The target is a YbjN domain-containing protein from Rhodobacterales; the sequence shown may be one domain of it.

Target sequence: MALICAAPVAAQSADDILDGSDPGAILEIARGYGSAMLDVDGVGDPKISGRIDGQPYDVFFYGCDDGGRNCMSLQFTTWYIGTRPSAEVVSTWNDENRFGTAYIDRDGDLAVDMDVNLFGGVTRRNLDDTFDWWRVVLDEVRGDLVD

Starting binder, a 94-residue minibinder: MSKEEKIKKLIKLLDEIEENEEEYVKIAFKGLEEYKKDPNTPLLPDPELSKDFKELYELYGGEIENEDDAREALKQFVRFKKKSLRKELDKLKR

Modelled complex:
Amino acid sequence: MALICAAPVAAQSADDILDGSDPGAILEIARGYGSAMLDVDGVGDPKISGRIDGQPYDVFFYGCDDGGRNCMSLQFTTWYIGTRPSAEVVSTWNDENRFGTAYIDRDGDLAVDMDVNLFGGVTRRNLDDTFDWWRVVLDEVRGDLVD
Amino acid sequence: MSKEEKIKKLIKLLDEIEENEEEYVKIAFKGLEEYKKDPNTPLLPDPELSKDFKELYELYGGEIENEDDAREALKQFVRFKKKSLRKELDKLKR
């Protein structure tokens, strides 16, 4: 006698494997940290724009195919217009802090980014923790370089 | 028009908004009053930037209640959006 079980509709779980083929799933994680929207950028790739604790940020998708699909990596980016630390202050902050990279952009303003590899997939738990690290980076930058 | 030319055109329009801030603050704030009744209401003359500014308004949770709020929101939008568009331009050239 063969036992036939219909598989249940898969629920989201912490162990699900995510990558850049599902920007909607990434958006839902971002929305756990503040308001966020998914859009298509000027080159045709996905982009998430959001806020965490009042600070706006973008998540750029890189390594995408011609249709803006199957992107292989992310770059979290934010800017602090009018905040203009010296290169030495920025270098010291980078020496003392992890995950985020601070730099002076071409306008002389403080910028912060964090590159994230998605090639091969990551668990939902891993990507959620990545967003939590981005929140921590933003909080440390605010305290160390902005306020 | 190429993707590069479209991005550069948007950057130039953002420069114009920054140079004529008070005129655009009045346009945007009047538009927001009508946007609450009709979500198709433009907030800025350029359709793409108007769409992007509407998204910023939604990210702020609708907290723009007067012209001073609109001035601050528009200023932040213009400055942040220019940097974001420059990053997109850099993506195109890689």

Every structure described here is a computer prediction, and every verdict on binding is inferred from such predictions; nothing was measured.

The first mutant combines Glu55Leu and Glu58Arg on helix 3 with Lys83His on helix 4. It ranks lower than the parent sequence, which stays in place. In the parent, the binder's Lys83 forms salt bridges with the target's Asp105, Asp107 and Asp109 and packs against Trp79 and Ile81. His83 keeps hydrogen bonds to Asp105 and Asp109, but the salt bridges are gone. Weaker charge pairing may contribute to the predicted loss, though the three edits cannot be separated. Residues 55 and 58 both still touch the target's Met37.

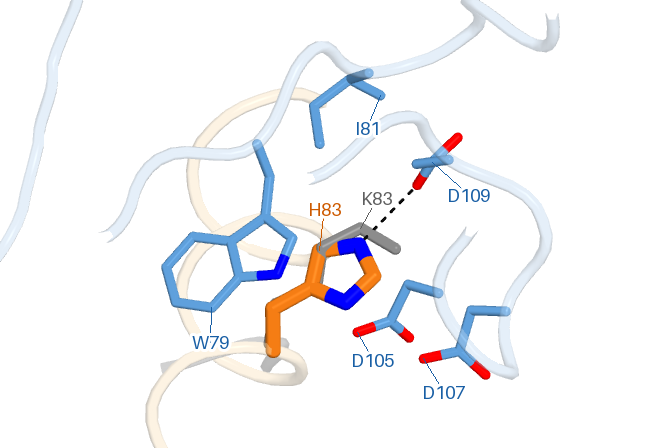
Close-up of Lys83His, with the old side chain gray, the new one orange and the target's residues, including Trp79, Asp105 and Asp109, blue. Only one of the repeated predictions is pictured each time, with dashes for its possible hydrogen bonds; the description keeps to bonds found in a majority of the models.

The next mutant carries Lys12Arg on helix 1, Glu55Gln on helix 3 and Arg79Lys on helix 4. It is superior by the score, so all three edits are carried forward into a new parent sequence. Glu55 packs on the target's Met37 but also places a negative charge near Asp39. Gln55 keeps the packing without that charge, which probably eases a repulsion. Residue 12 has no steady contact with the target before or after, and Lys79 packs on Ile81 just as Arg79 did. The gain belongs to the set, not to any one member.

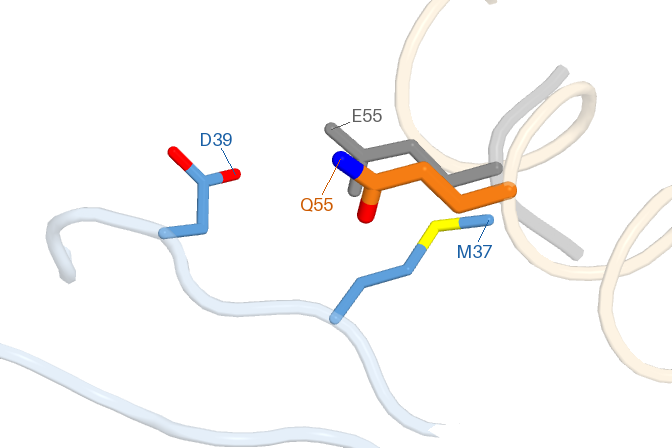
Close-up of Glu55Gln beside the target's Met37 and Asp39.

Lys3Leu on helix 1, Lys51Met on helix 3 and Arg86Met on helix 4 come together in the following mutant. It is predicted to weaken binding, and the parent sequence is kept. Each edit removes a positive charge. Lys3 had hydrogen-bonded to the backbone of the target's Val43, while Leu3 makes only slight contact there. Lys51 loses its salt bridge with Asp39, and Met51 finds no steady partner. Arg86 gives up a salt bridge with Asp107, and Met86 packs on Arg106 instead. Lost polar and charged contacts are a likely reason for the lower rank, shared among the three positions.

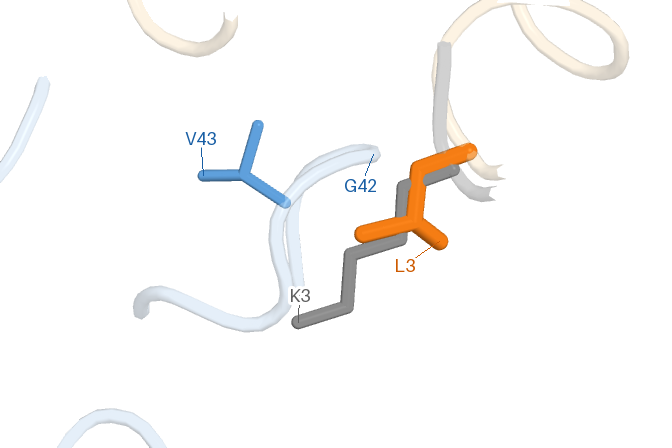
Close-up of Lys3Leu near the target's Gly42 and Val43.

Another mutant joins Glu58Ser and Leu59Met on helix 3 to Lys83Arg and Asp90Lys on helix 4. A large predicted loss follows, and none of the edits is kept. The binder's Leu59 had packed across the target's Ser35, Ala36, Met37, Ser49 and Gly50, with its backbone hydrogen-bonded to Ser35; Met59 packs only on Gly50, and its backbone bonds to Arg51. Arg83 is still positive, but it pairs with Asp105 and Asp113 and no longer with Asp107 or Asp109. Lys90 cannot form the salt bridge that Asp90 made with Arg106, since both are now positive. The damage is spread widely, so no single culprit can be named.

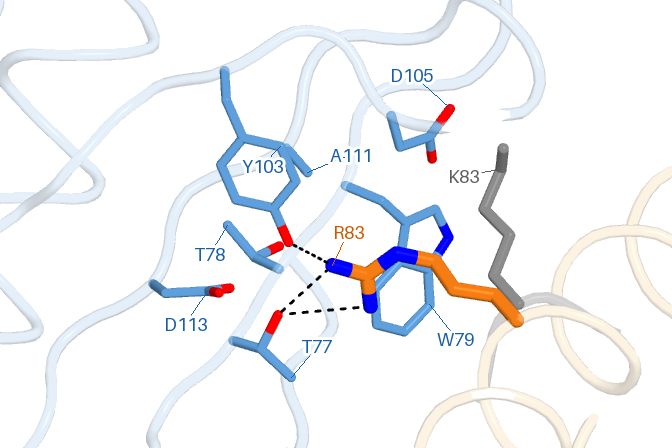
Close-up of Lys83Arg among the target's Trp79, Tyr103, Asp105 and Asp113.

Ile7Met on helix 1, Glu58Ala and Leu59Phe on helix 3, and Leu92Gln on helix 4 make up the next mutant. It is inferior by the score, and the parent sequence stands. Met7 still packs on the target's Gly42 and Gln92 on Val43, so those contacts look much the same. Ala58 no longer reaches Met37. Phe59 touches only Ser35 and Arg51, losing Leu59's contacts with Ala36, Met37, Ser49 and Gly50. The larger aromatic ring may fit this surface less well than leucine, although the other edits may share the blame.

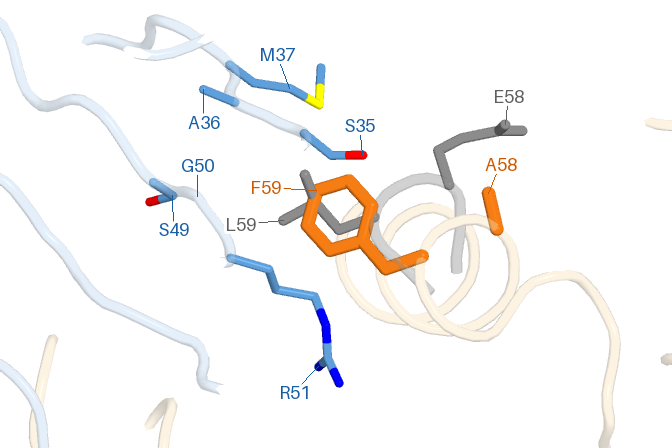
Close-up of Leu59Phe and Glu58Ala against the target's Ser35, Met37 and Arg51.

A further mutant has three edits on helix 4: Phe80Tyr, Lys83Glu and Lys91Arg. Its predicted rank is essentially level with the parent sequence, which is retained. Tyr80 keeps an aromatic ring against the target's Pro56 and Trp79 and adds hydrogen bonds to Gln55 and Thr78. Arg91 preserves the salt bridges with Asp41 and Asp45. Against this, Glu83 loses three salt bridges and sits near Asp105 and Asp107 with the same charge, while the binder's Lys3 and Ile7 lose their contacts. Gains and losses may roughly cancel.

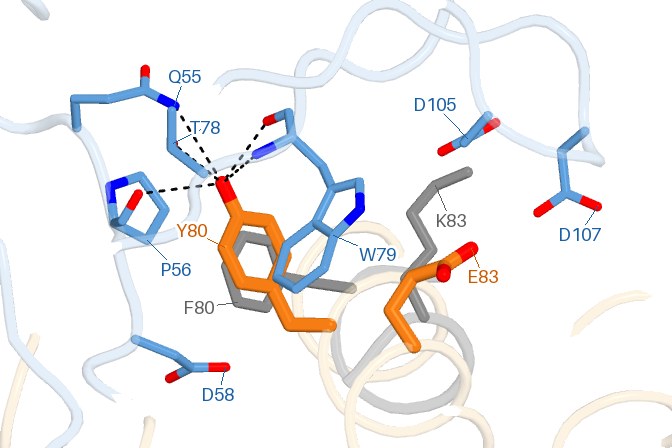
Close-up of Phe80Tyr and Lys83Glu near the target's Gln55, Trp79 and Asp105.

Next come Glu58Met on helix 3 with Glu88Lys and Lys91Ala on helix 4. The mutant is predicted to destabilize the complex severely, and the parent sequence continues. In the parent, Glu88 pairs with the target's Lys47, while Lys91 pairs with Asp41 and Asp45. Lys88 takes over those two aspartates and the hydrogen bond to the backbone of Phe61, but the Lys47 salt bridge disappears. Ala91 keeps only packing on Tyr62. One lysine seems unable to replace an acid and a base together, though Met58, with only a light touch on Met37, changed as well.

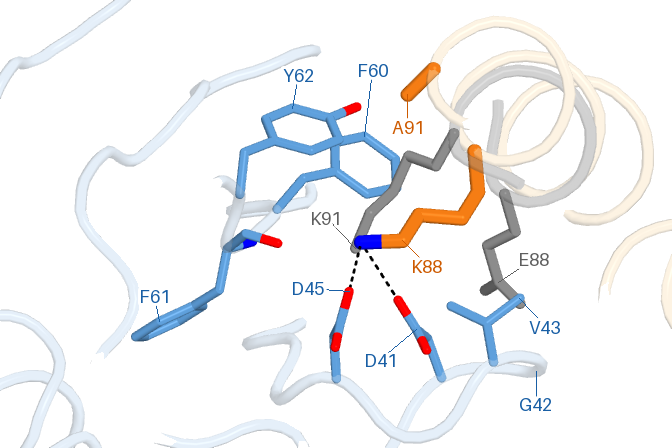
Close-up of Glu88Lys and Lys91Ala around the target's Asp41, Asp45 and Tyr62.

Leu59Gln on helix 3 is then tried with Phe80Val and Asp90Glu on helix 4. This mutant ranks lower, so the parent sequence is unchanged. Gln59 retains just a faint contact with the target's Arg51. Val80 packs on Trp79 and Ile81 but no longer on Pro56 or Tyr57. Glu90 has the same charge as Asp90, yet its salt bridge with Arg106 is absent from the model. Trading greasy surface for a polar or smaller side chain is a plausible source of the loss, with the share of each edit unknown.

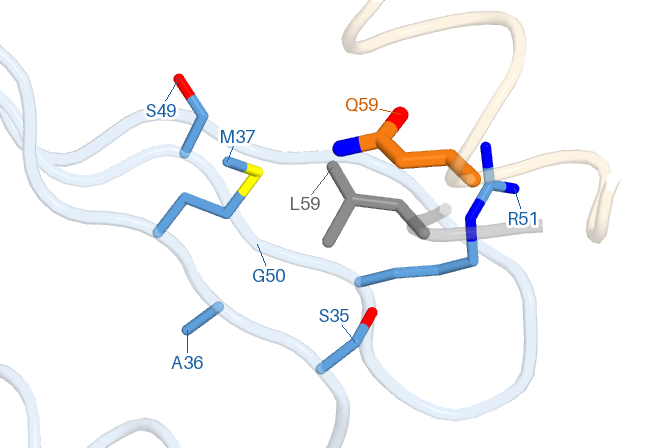
Close-up of Leu59Gln facing the target's Ala36, Met37 and Arg51.

Glu58Thr and Leu59Met on helix 3 are paired with Phe80Arg and Arg86Ala on helix 4. The result is a predicted loss, and the parent sequence holds its place. Thr58 still packs on the target's Met37, but Met59 covers only Gly50 and Arg51. Arg80 packs on Pro56 and Ile81 and hydrogen-bonds to the backbone of Trp79, without the aromatic ring that Phe80 set against Tyr57 and Trp79. Ala86 has no charge to offer Asp107. Reduced nonpolar packing and a missing salt bridge both fit the outcome.

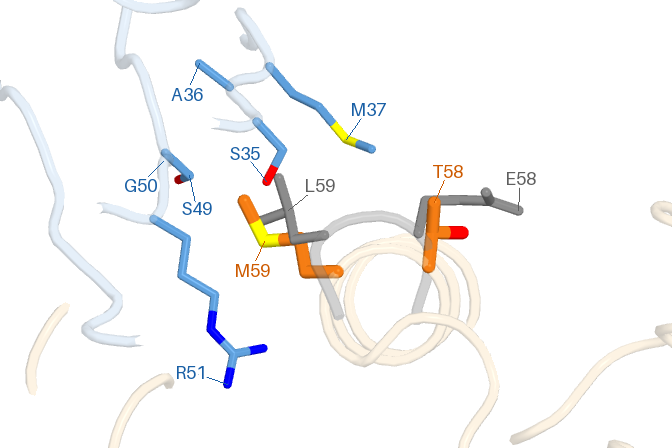
Close-up of Leu59Met and Glu58Thr by the target's Met37, Gly50 and Arg51.

Lys3Arg on helix 1 accompanies Phe80Gly and Lys91Glu on helix 4 in another mutant. It ranks far lower, and the parent sequence remains the reference. The binder settles in a shifted pose. Glu91 now faces the target's Asp41 and Asp45 with like charge where Lys91 had made salt bridges, and Gly80 has no side chain to fill Phe80's place. Arg3 hardly reaches Gly42. Repulsion at position 91 probably contributes, but the shift and the accompanying edits prevent a clean assignment.

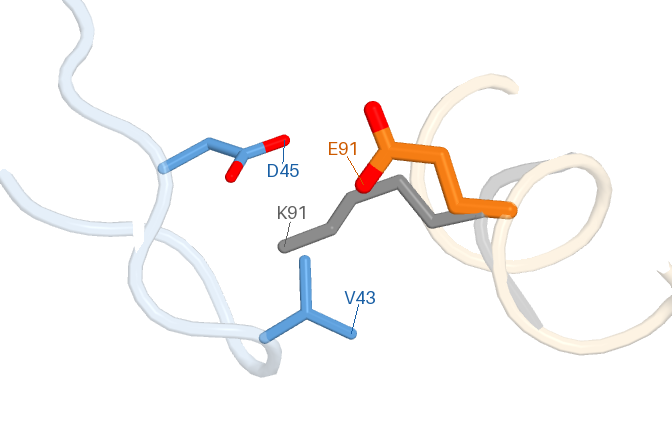
Close-up of Lys91Glu near the target's Val43 and Asp45, with the old binder laid onto the new pose.

Leu59Gln on helix 3 now appears with Lys83Arg and Lys91Ala on helix 4. The complex is predicted to be much weaker, and the parent sequence is kept. The model gives no placement reliable enough for its contacts to be read. What can be said is that the edits put a polar group where Leu59 packed and remove the charge that Lys91 offered to the target's Asp41 and Asp45; the contacts themselves cannot explain the result.

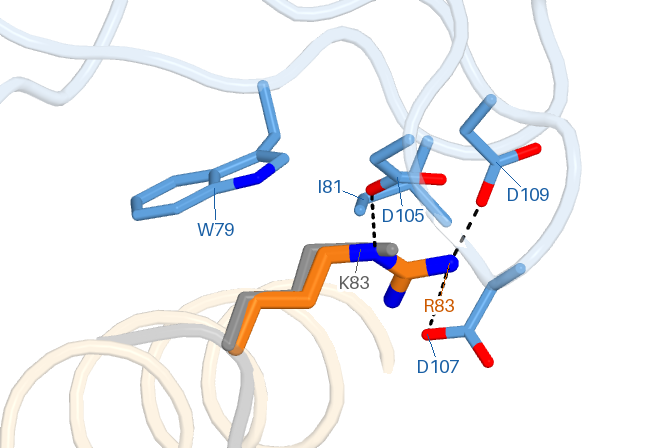
Close-up of Lys83Arg, with the target's Trp79, Asp105, Asp107 and Asp109 drawn.

Four lysines are replaced in the next mutant: Lys3Tyr on helix 1, Lys51His on helix 3, and Lys83Tyr and Lys91Trp on helix 4. It is far inferior by the score, and the edits are dropped. Tyr83 packs on the target's Phe60 and Trp79 and hydrogen-bonds to Gln75, and Trp91 packs on Val43. Yet the salt bridges to Asp39, Asp41, Asp45, Asp105, Asp107 and Asp109 all vanish, and the pose shifts. New aromatic contacts apparently do not repay so much lost charge pairing.

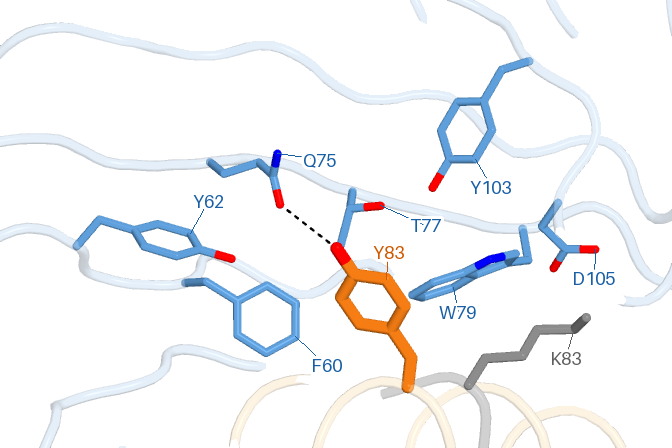
Close-up of Lys83Tyr among the target's Phe60, Gln75, Trp79 and Asp105.

Glu88Asn, on helix 4, is made alone. The mutant is predicted to bind about as well as the parent sequence, which is not replaced. Asn88 loses the salt bridge with the target's Lys47, but it also removes a negative charge from beside Asp41 and hydrogen-bonds to that residue instead. It keeps the hydrogen bond to the backbone of Gly42. These changes may balance, so a neutral polar side chain appears tolerable here.

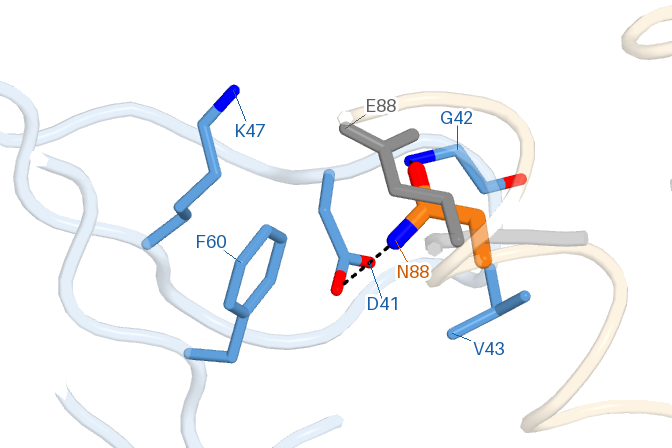
Close-up of Glu88Asn near the target's Asp41, Gly42 and Lys47.

Lys81Pro is also a single edit on helix 4. It brings a large predicted loss, and the parent sequence survives. Lys81 had only an unfavorable neighbor, the like-charged Lys47 of the target, so contact loss at this position cannot explain the drop. Proline is a poor fit within a helix, and a disturbed helix 4 is the likelier cause. Contacts from helix 3 also suffer: Lys51 loses its salt bridge with Asp39, and Gln55 its packing on Met37.

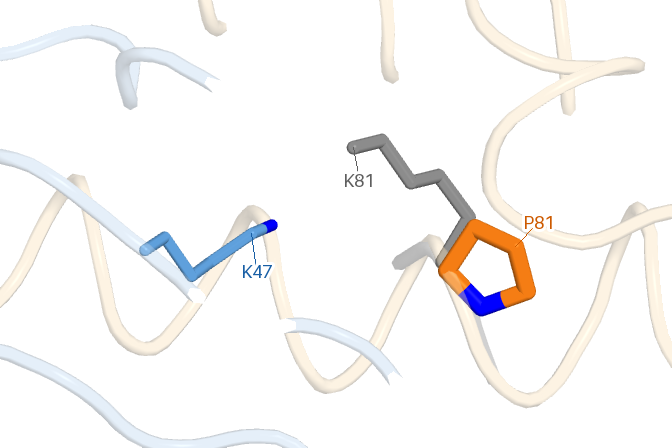
Close-up of Lys81Pro near the target's Lys47.

Gln55Asn, on helix 3, shortens a side chain without altering its polar, neutral character. The mutant ranks higher, and Asn55 enters the parent sequence. Both residues pack on the target's Met37. The only other listed change is that the binder's Lys87, on helix 4, now packs on Thr77. These contacts do not really explain the predicted gain.

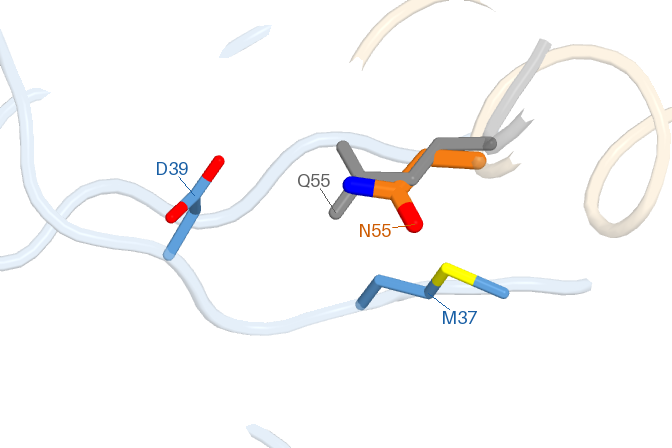
Close-up of Gln55Asn beside the target's Met37 and Asp39.

Four edits on helix 3 follow: Leu49Ala, Asn55Gln, Glu58Leu and Gly62Tyr. Together they are predicted to strengthen binding, and all four are adopted. Gln55 returns, packing on the target's Met37 and now hydrogen-bonding to Asp39. Leu58 offers Met37 a nonpolar partner in place of a charged one. Tyr62 gains a hydrogen bond to Arg51, where Gly62 had no steady contact. Residue 49 touches nothing steadily in either form. The added contacts suit the gain, but its division among the edits is unknown.

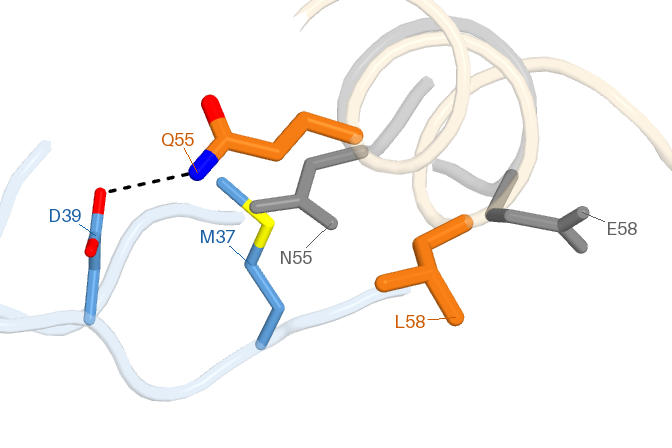
Close-up of Asn55Gln and Glu58Leu around the target's Met37 and Asp39.

This last mutant is the overall best, and it ranks far higher than the starting binder. It differs from the start by Lys12Arg, Leu49Ala, Glu55Gln, Glu58Leu, Gly62Tyr and Arg79Lys.

Best design: MSKEEKIKKLIRLLDEIEENEEEYVKIAFKGLEEYKKDPNTPLLPDPEASKDFKQLYLLYGYEIENEDDAREALKQFVKFKKKSLRKELDKLKR

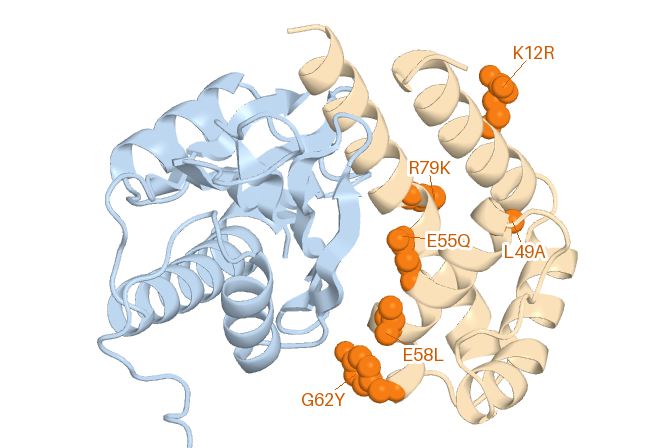
The whole final complex, with the target pale blue, the binder pale orange and the side chains that differ from the start shown as orange spheres.

What the predictions favor for this target is a binder with nonpolar packing at its center and well-placed charges around it. On helix 3, Leu59 covers the target's Ala36, Met37, Ser49 and Gly50; methionine, phenylalanine and glutamine there all appear in losing mutants, always with other edits. Position 55 favors a neutral polar side chain near Met37 and Asp39. Asparagine beats glutamine when tested alone, yet glutamine serves in the best combination. Leucine at 58 and tyrosine at 62 belong to that combination too, without separate proof.

On helix 4, position 80 favors an aromatic ring against Pro56 and Trp79: tyrosine holds level in company, while valine, arginine and glycine accompany losses. Position 91 favors a positive charge for Asp41 and Asp45. Arginine is tolerated in one mixed mutant, whereas alanine, glutamate and tryptophan occur only in large losses. Lys83 matches the acidic group at Asp105, Asp107 and Asp109, but the level result with glutamate leaves its importance uncertain. Position 88 accepts glutamate or asparagine. Lys3, Lys51, Arg86 and Asp90 also make useful-looking polar or charged contacts, though their replacements were never tested alone.

The predictions advise against proline at position 81, the clearest single warning. They also caution, less firmly, against stripping several lysines at once, placing acids beside the target's aspartates, or giving up the packing of Leu59 and Phe80.